# Antibody substitutions against dihydroorotate dehydrogenase B

The target is the FAD-binding FR-type domain of the electron transfer subunit of dihydroorotate dehydrogenase B (NAD(+)), from Listeria monocytogenes serotype 4a.

Target sequence: MLQTEMKVIQQTEIADKVYELILTGECVADMSPGQFLMLKPSRSDLLMRRPISICSYDKTAKTCILLYRVEGDGTRDFSKLSEGDTIDVLGPLGKGFDI

Starting Fv, numbered sequentially along each chain: VH: QVQLVQSGAEVKKPGSSVKVSCKASGGDFKYDDIGWVRQAPGQGLEWVGSVFMKNLRANYARKFQGRVTITADKSSNIAYMELTSLRFEDTAVYYCARDKRNILELGGLISVRRMDVWGQGTTVTVSS VL: QSALTQPPSASGSPGQSVTISCTGTYNDYGEDLSASWYQQHAGKVPKLMIFEVSKRPSGVPDRFSGSKSGNTASLTVSGLQAEDEADYYCSSYLQILSATVFGGGTKLTVL

A model of the two together, with the target as the first chain:
């Protein structure tokens, strides 16, 4: 279990209120299918991390893709992220799936 | 009416490159991919890659990684597939298709696809 | 090797029903199989027949139906007609790979 910063490579609204967030960081090396990250909002009044499933990852490129829907203030805060921003994450977490 | 029209047939030598175009018209493609699928003579369908028209991000089948580049011009709705270092086994019909997205919620968000409109195909023949 | 396995052939007599299977070989990524099915007559472009397991595009006859059990999707063609003789491909988007895959195809023969 690792608390670290990840860098935003790109974020795109791919459907109404659905965002594809691409992150890079060293923790990608530890990812397995079916895991998730706990993302921390940047707003100081939003104290709780939000669990976001890891949609896909590339260990060579050290990138992962998160897919989420804006449902509350935490995910709305995430939706403001753009290329070059950083985000505090905890993970990868969860048991995952055997390959 | 949505239509995809591809560039004409190509005859190429081994080691060269080919670039096939695909013009999409008659609709809004902003939230769609343009996918590329090939079919060698007597063989099945093989996905080559795609480009998402909103952000122009491309994805490629692992088999083609490093030899294929898929791009698009958002203003004209033309997608391109360039395949380099051509081999005899690259001889195929190359299709483009509009690949529509949907988001399902099945315990988490799942992105699904369907190729609902296909181009006429472009025959690429690699011969010496 | 394809992540989706189909039988290479299937056959039936006019008026009968035929079912073509499509089994995921990489389903251990936790993705639900959301299959599409494409029909291809010889020398023609593929045509979408079924998407999201069981949905039919406008203009596809209701004798084409789709279903799923576990990691196996099925295409059923009822009331088989001579014009149904074609190759049939299942397909799915594999989210973990950010890639579309096709099954190897099934040649349906109408006897």
């Amino acid at each position: 279990m690792l608390q670290t910063e990840m860098k935003v490579i790109q974020q795109t609204e791919i459907a109404d209120k659905v965002y594809e967030l691409i992150l890079t960081g060293e923790c990608v090396a530890d990812m397995s299918p079916g895991q998730f990250l706990m993302l921390k909002p940047s707003r100081s009044d939003l104290l709780m991390r939000r669990p976001i499933s890891i949609c896909s990852y590339d260990k060579t490129a050290k990138t992962c893709i998160l897919l989420y829907r804006v449902e509350g203030d935490g995910t709305r805060d995430f939706s403001k992220l753009s290329e070059g921003d950083t985000i505090d994450v905890l993970g990868p977490l969860g048991k995952g799936f055997d390959i | 009416q949505v239509q995809l029209v591809q560039s004409g047939a190509e005859v190429k030598k081994p080691g060269s490159s080919v670039k096939v175009s695909c013009k999409a018209s008659g609709g809004d493609f902003k939230y769609d991919d343009i996918g590329w699928v090939r079919q060698a003579p007597g063989q099945g369908l093989e996905w080559v890659g795609s480009v998402f028209m909103k952000n122009l991000r491309a994805n490629y089948a692992r088999k083609f990684q490093g030899r294929v580049t898929i791009t698009a011009d958002k203003s004209s709705n033309i997608a391109y597939m360039e395949l380099t270092s051509l081999r005899f086994e690259d001889t195929a019909v190359y299709y483009c298709a509009r690949d529509k997205r949907n988001i399902l919620e099945l315990g988490g968000l799942i992105s699904v696809r369907r190729m609902d409109v296909w181009g006429q195909g472009t025959t690429v023949t690699v011969s010496s | 090797q394809s992540a989706l396995t189909q039988p290479p052939s299937a056959s039936g007599s006019p008026g009968q029903s035929v079912t073509i299977s499509c089994t995921g070989t990489y389903n251990d990524y936790g993705e639900d199989l959301s299959a599409s099915w494409y029909q291809q007559h010889a020398g023609k472009v593929p045509k979408l027949m079924i998407f999201e397991v069981s949905k039919r595009p406008s203009g596809v006859p209701d004798r084409f139906s789709g279903s799923k059990s576990g990691n196996t999707a099925s295409l059923t063609v009822s009331g088989l007609q001579a014009e149904d003789e074609a190759d049939y491909y299942c397909s799915s988007y594999l989210q973990i790979l950010s890639a579309t895959v096709f099954g190897g195809g099934t040649k349906l023969t109408v006897l």

All structures and binding effects here are computational predictions, not experimental measurements.

## 1. VH F52A and VH L109I

The variant carrying VH F52A and VH L109I is predicted to bind less tightly than the starting Fv, which remains the working design. In CDR-H2, F52 rests against target I14, a contact alanine loses. In CDR-H3, L109 lies along the target strand at L67, Y68 and R69, while isoleucine reaches only L67 and Y68. VH Y31 gains target A15, but the lost packing at either site probably matters more.

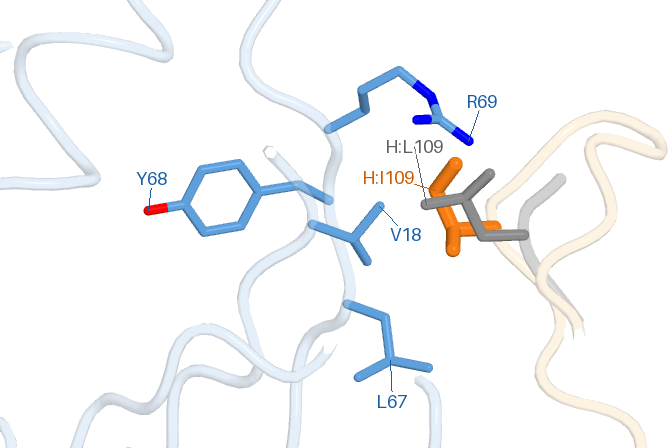
VH L109I beside target V18, L67, Y68 and R69, with the old side chain gray, the new one orange and target residues blue. Dashes in these pictures mark polar contacts in a single prediction; the text counts only contacts that most of the models share.

## 2. VH S111N and VL Y29Q

Modeling suggests that, with VH S111N and VL Y29Q, the binder loses affinity, so neither is kept. Serine and asparagine at CDR-H3 position 111 both just graze target L67. In CDR-L1, Y29 brushes target P33, F97 and I99, whereas glutamine brushes only F97. An aromatic ring may suit these nonpolar neighbors better, though the contacts are faint and the substitutions cannot be separated.

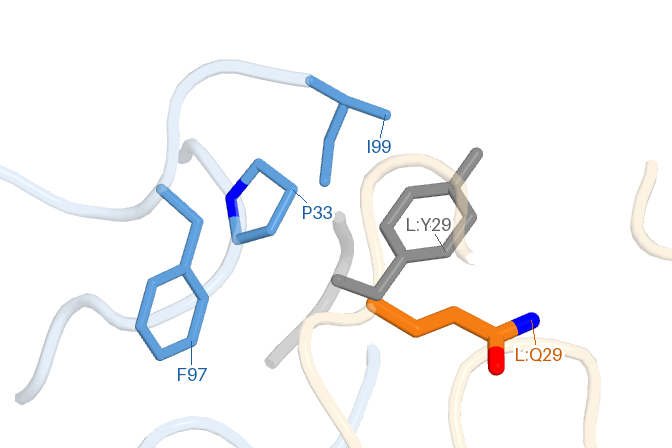
VL Y29Q with target P33, F97 and I99.

## 3. VH S111A

Under VH S111A, predicted affinity moves upward, and this becomes the working design. Serine grazes target L67, while alanine lightly meets both L67 and I14. Removing a hydroxyl near these hydrophobic side chains plausibly improves the fit.

The binder also shifts. VH Y31 gains target A15, VH F52 gains target T12, and VH K54 trades its contact with T12 and its hydrogen bond to the E13 backbone for packing against E13. VH N55 loses its hydrogen bond to T12.

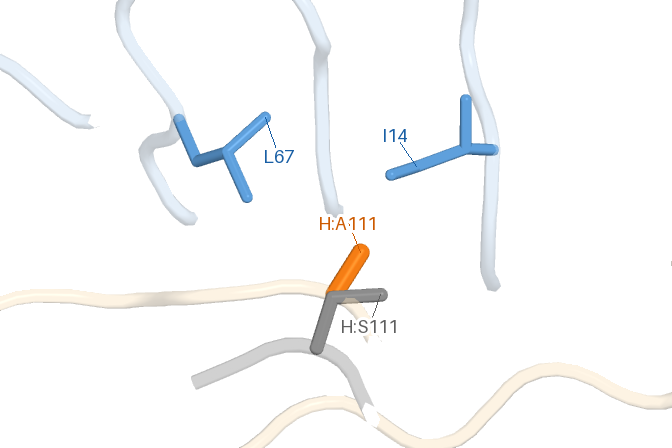
VH S111A with target I14 and L67.

## 4. VL S34V

The binder receives VL S34V, and the predicted outcome is a large decline, so serine stays. Neither residue at this CDR-L1 position holds a contact with the target. The pose moves, however: VH F52 leaves target T12, and VH K54 gives up the salt bridge to target E13 that it has in the working design. Branched valine may disturb the loop's support, but direct contacts do not explain the loss.

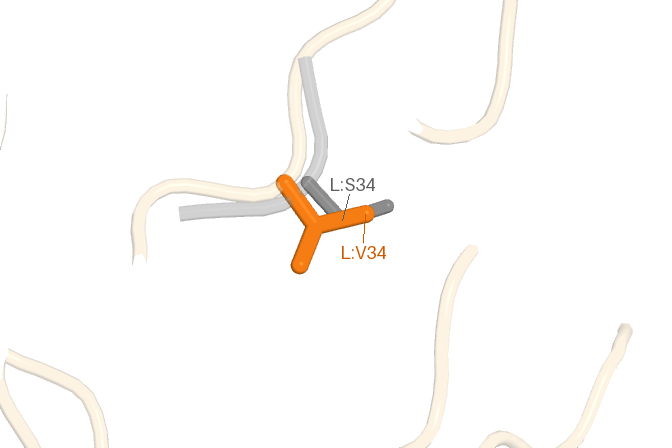
VL S34V, with the old binder laid onto the new pose and no target residue near enough to draw.

## 5. VL Y93H

The VL Y93H complex is predicted to be weaker than that of the working design, which is retained. Neither ring at this CDR-L3 position steadily engages the target, so the effect is presumably indirect. As the binder shifts, VH K54 and N55 recover their original hydrogen bonds, but the K54 salt bridge disappears, along with VH F52 against target T12 and VH R57 against target Q10.

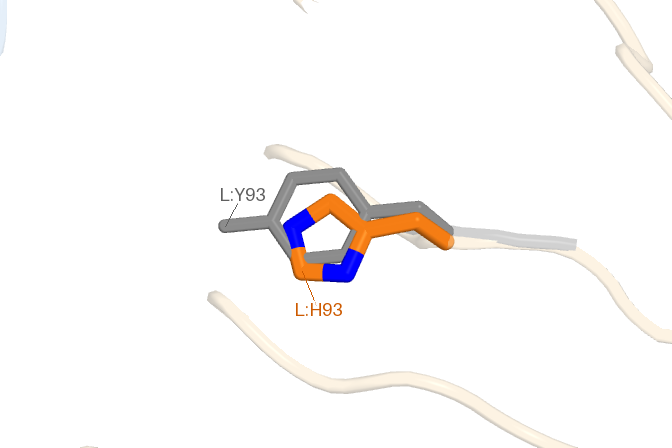
VL Y93H, with the old binder laid onto the new pose and no target residue within drawing range.

## 6. VH L106R

Modeling suggests that VH L106R costs the binder affinity, and leucine is kept. This CDR-H3 position has no stable target contact with either side chain. The new charge may unsettle the loop: the pose changes, VH R101 leaves target I14, and VH F52 and R57 lose their packing with target T12 and Q10, respectively.

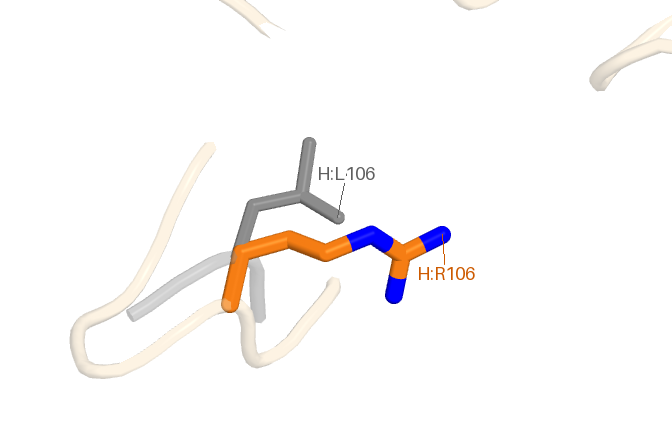
VH L106R, with no target residue close enough to show.

## 7. VH Y31R and VL I96V

Under VH Y31R and VL I96V, computed affinity moves downward, and both are discarded. In CDR-H1, Y31 hydrogen-bonds to target E13 and covers E13 through D16. Arginine keeps only A15, despite the nearby acidic residues. In CDR-L3, I96 nestles against target S56, Y57, D58 and I65, while the shorter valine merely skims C55 and S56. The pose shifts too, and lost coverage at either site could be responsible.

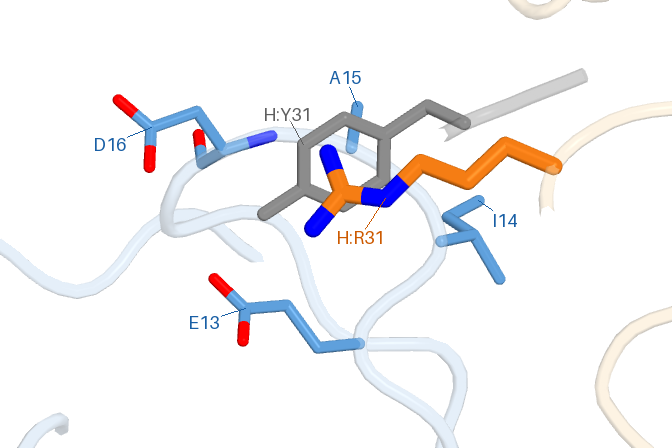
VH Y31R with target E13, I14, A15 and D16.

## 8. VH I103G

The substitution is VH I103G, and the predicted result is a steep decline, so isoleucine stays. From CDR-H3, I103 sits against the nonpolar patch of target I14, A15 and V18. With glycine, the binder cannot be placed reliably. Removing the side chain probably takes away a hydrophobic anchor and may also loosen the loop.

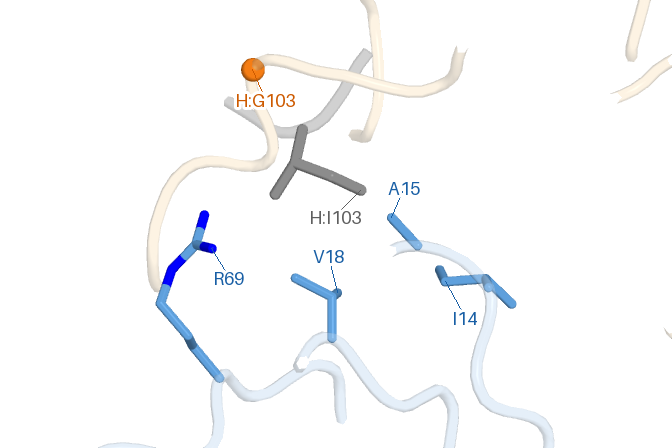
VH I103G with target I14, A15, V18 and R69.

## 9. VH N55L and VL D28L

The variant with VH N55L and VL D28L is predicted to bind about as tightly as the working design, which is left unchanged. Before and after, CDR-H2 position 55 only grazes target T12, and CDR-L1 position 28 only grazes target Y57. VH K54 loses some packing with target E13. These peripheral sites probably offer leucine little surface to bury.

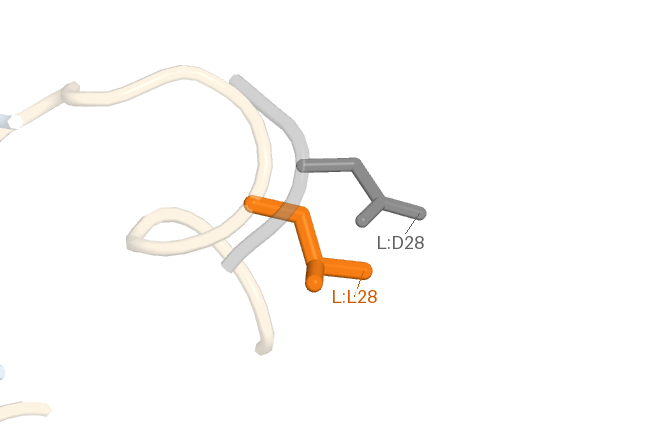
VL D28L, with no target residue near enough to draw.

## 10. VL E31D and VL I96M

Modeling suggests that, with VL E31D and VL I96M, affinity falls, so neither is adopted. In CDR-L1, E31 hydrogen-bonds to target S56. Aspartate keeps the charge but appears too short to hold the contact. Methionine at 96 retains target S56 and Y57 but loses D58 and I65, suggesting that isoleucine's shape fits better. The pose also shifts, drawing VH I103 off target I14.

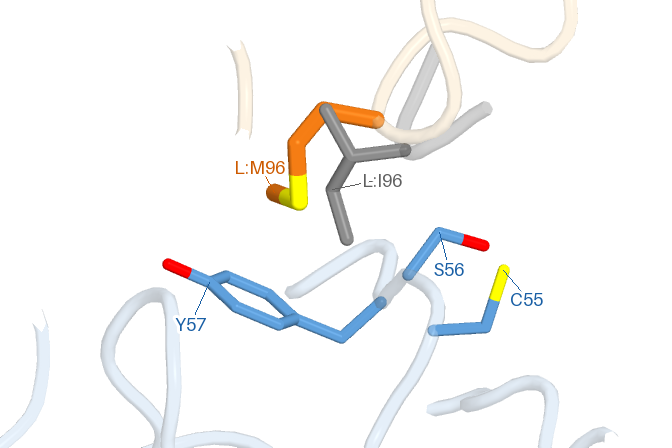
VL I96M with target C55, S56 and Y57, the old binder laid onto the new pose.

## 11. VH R114F and VL Y93H

Under VH R114F and VL Y93H, predicted affinity moves upward, and both enter the working design. Neither position, in CDR-H3 and CDR-L3 respectively, steadily contacts the target before or after, though VL I96 gains target C64. Because Y93H alone is unfavorable in design 5, F114 appears to make the difference, at least alongside H93. It may alter how the loops support each other, but the contacts leave the mechanism open.

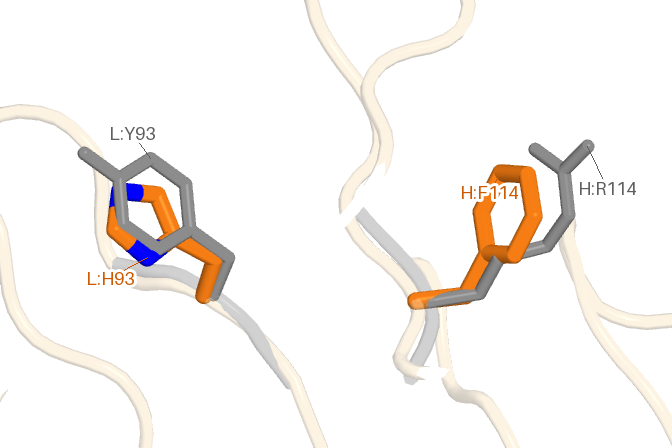
VH R114F and VL Y93H, with no target residue close enough to show.

## 12. VH I103K and VH A111S

The binder receives VH I103K and VH A111S, and the predicted outcome is a large decline, so both are dropped. I103 covers target I14, A15 and V18, and A111 lightly meets I14 and L67, but the variant has no dependable modeled position. Lysine brings charge to a nonpolar site, while serine undoes the substitution of design 3. Both may contribute.

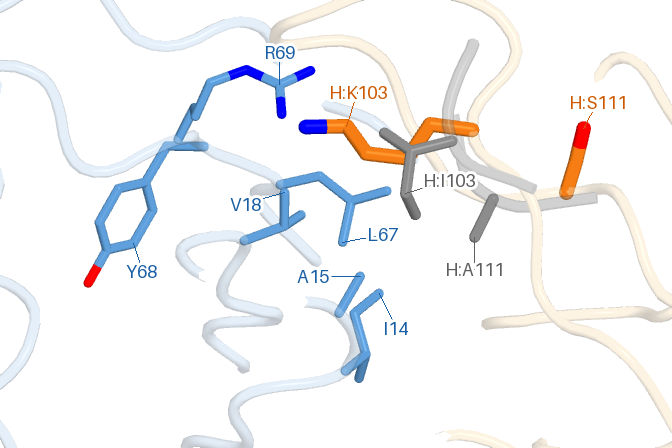
VH I103K and VH A111S, laid onto the earlier design's pose, with target I14, A15, V18, L67, Y68 and R69.

## 13. VL E31Y and VL Q95H

The variant with VL E31Y and VL Q95H is predicted to bind less tightly than the working design, which stands. Tyrosine, like aspartate earlier, loses E31's hydrogen bond to target S56. In CDR-L3, Q95 skims target E20, C55, S56, I65 and L67, and histidine misses E20 and L67. VL Y29 also leaves target D58, and VL I96 leaves target C64. The rings may fit less readily than the flexible originals.

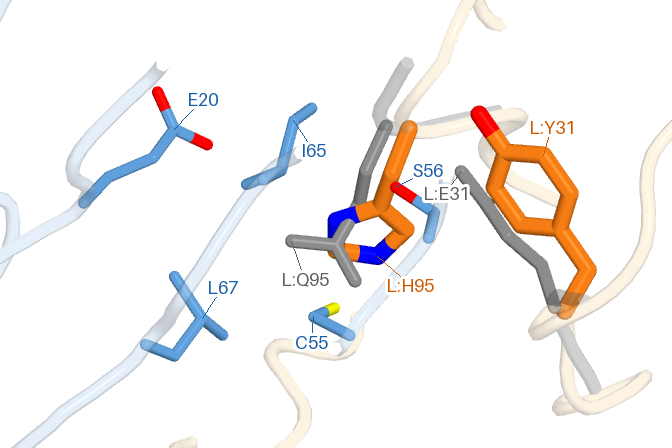
VL Q95H and VL E31Y with target E20, C55, S56, I65 and L67.

## 14. VH R101Y and VL G30L

Modeling suggests that, with VH R101Y and VL G30L, the binder loses much affinity, and neither is kept. In CDR-H3, tyrosine preserves R101's contact with target I14 and adds a hydrogen bond to its backbone. In CDR-L1, G30 lies lightly against target P33, C55 and Y57, contacts that leucine loses. The binder shifts, and VH Y31 releases target E13 and A15. Either added bulk could drive this movement, which apparently outweighs the new bond.

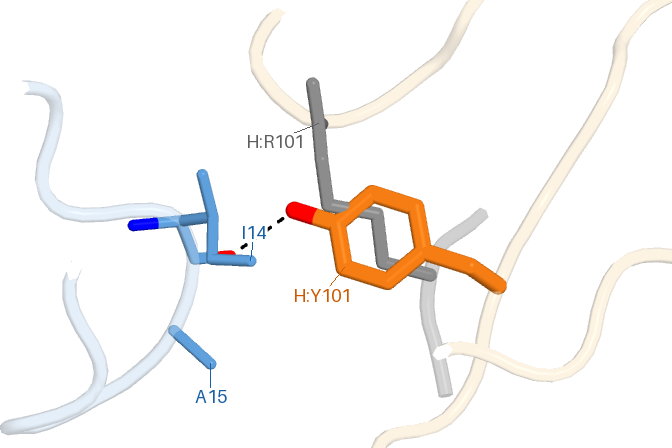
VH R101Y with target I14 and A15.

## 15. VH F52S and VH R57I

Under VH F52S and VH R57I, computed affinity moves sharply downward, so the working design is retained. In CDR-H2, F52 lies against target T12 and I14, and R57 hydrogen-bonds to target Q10 and T12. Neither replacement holds a contact: serine lacks the ring's surface, and isoleucine's side chain cannot donate hydrogen bonds. A new bond from VH R101 to the target I14 backbone does not appear to compensate.

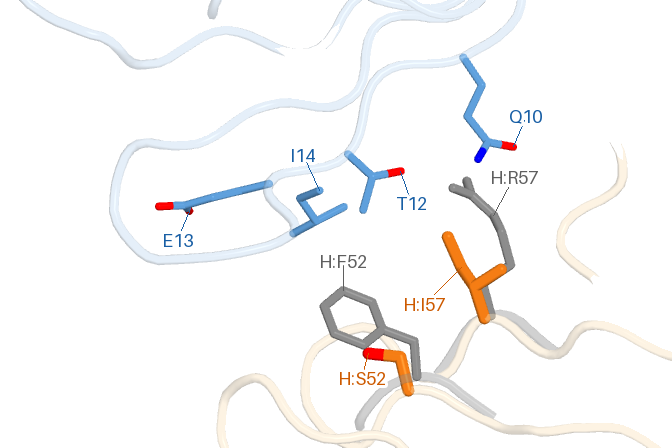
VH F52S and VH R57I with target Q10, T12, E13 and I14.

## The resulting design

The best is design 11, carrying VH S111A, VH R114F and VL Y93H. It is predicted to bind far better than the starting Fv, with a confidently modeled interface.

Final sequence: VH: QVQLVQSGAEVKKPGSSVKVSCKASGGDFKYDDIGWVRQAPGQGLEWVGSVFMKNLRANYARKFQGRVTITADKSSNIAYMELTSLRFEDTAVYYCARDKRNILELGGLIAVRFMDVWGQGTTVTVSS VL: QSALTQPPSASGSPGQSVTISCTGTYNDYGEDLSASWYQQHAGKVPKLMIFEVSKRPSGVPDRFSGSKSGNTASLTVSGLQAEDEADYYCSSHLQILSATVFGGGTKLTVL

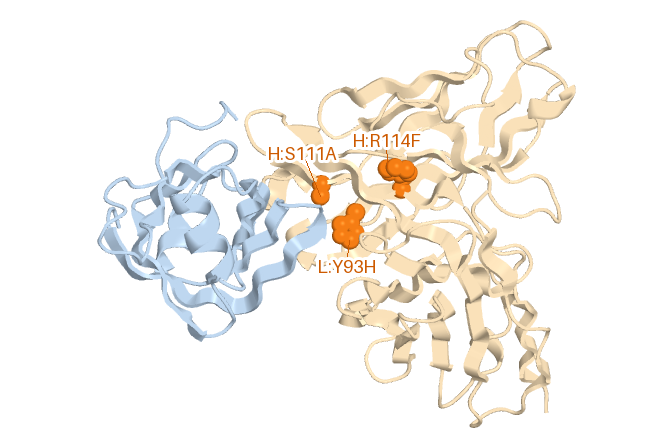
The final complex, with the target pale blue, the binder pale orange and side chains that differ from the start as orange spheres.

## What this target wants

The predictions favor nonpolar coverage around target I14: isoleucine at VH 103, aromatic rings at VH 31 and 52, and a small alanine at VH 111. Beside these, VH R101 meets I14 and VH L109 follows target L67 to R69. Long, basic side chains suit the polar edge, where VH K54 pairs with target E13 and VH R57 bonds to Q10 and T12. Around target S56 to D58, the models favor glutamate at VL 31, isoleucine at VL 96 and tyrosine at VL 29. Apart from VH 103 and 111, these preferences rest on paired substitutions or contacts alone.

The predictions argue against stripping VH I103, shortening side chains that reach the target, or accepting a new hydrogen bond at the cost of established packing. Positions without target contacts also need care: VL V34 and VH R106 are disfavored, while VH F114 and VL H93 are favored together.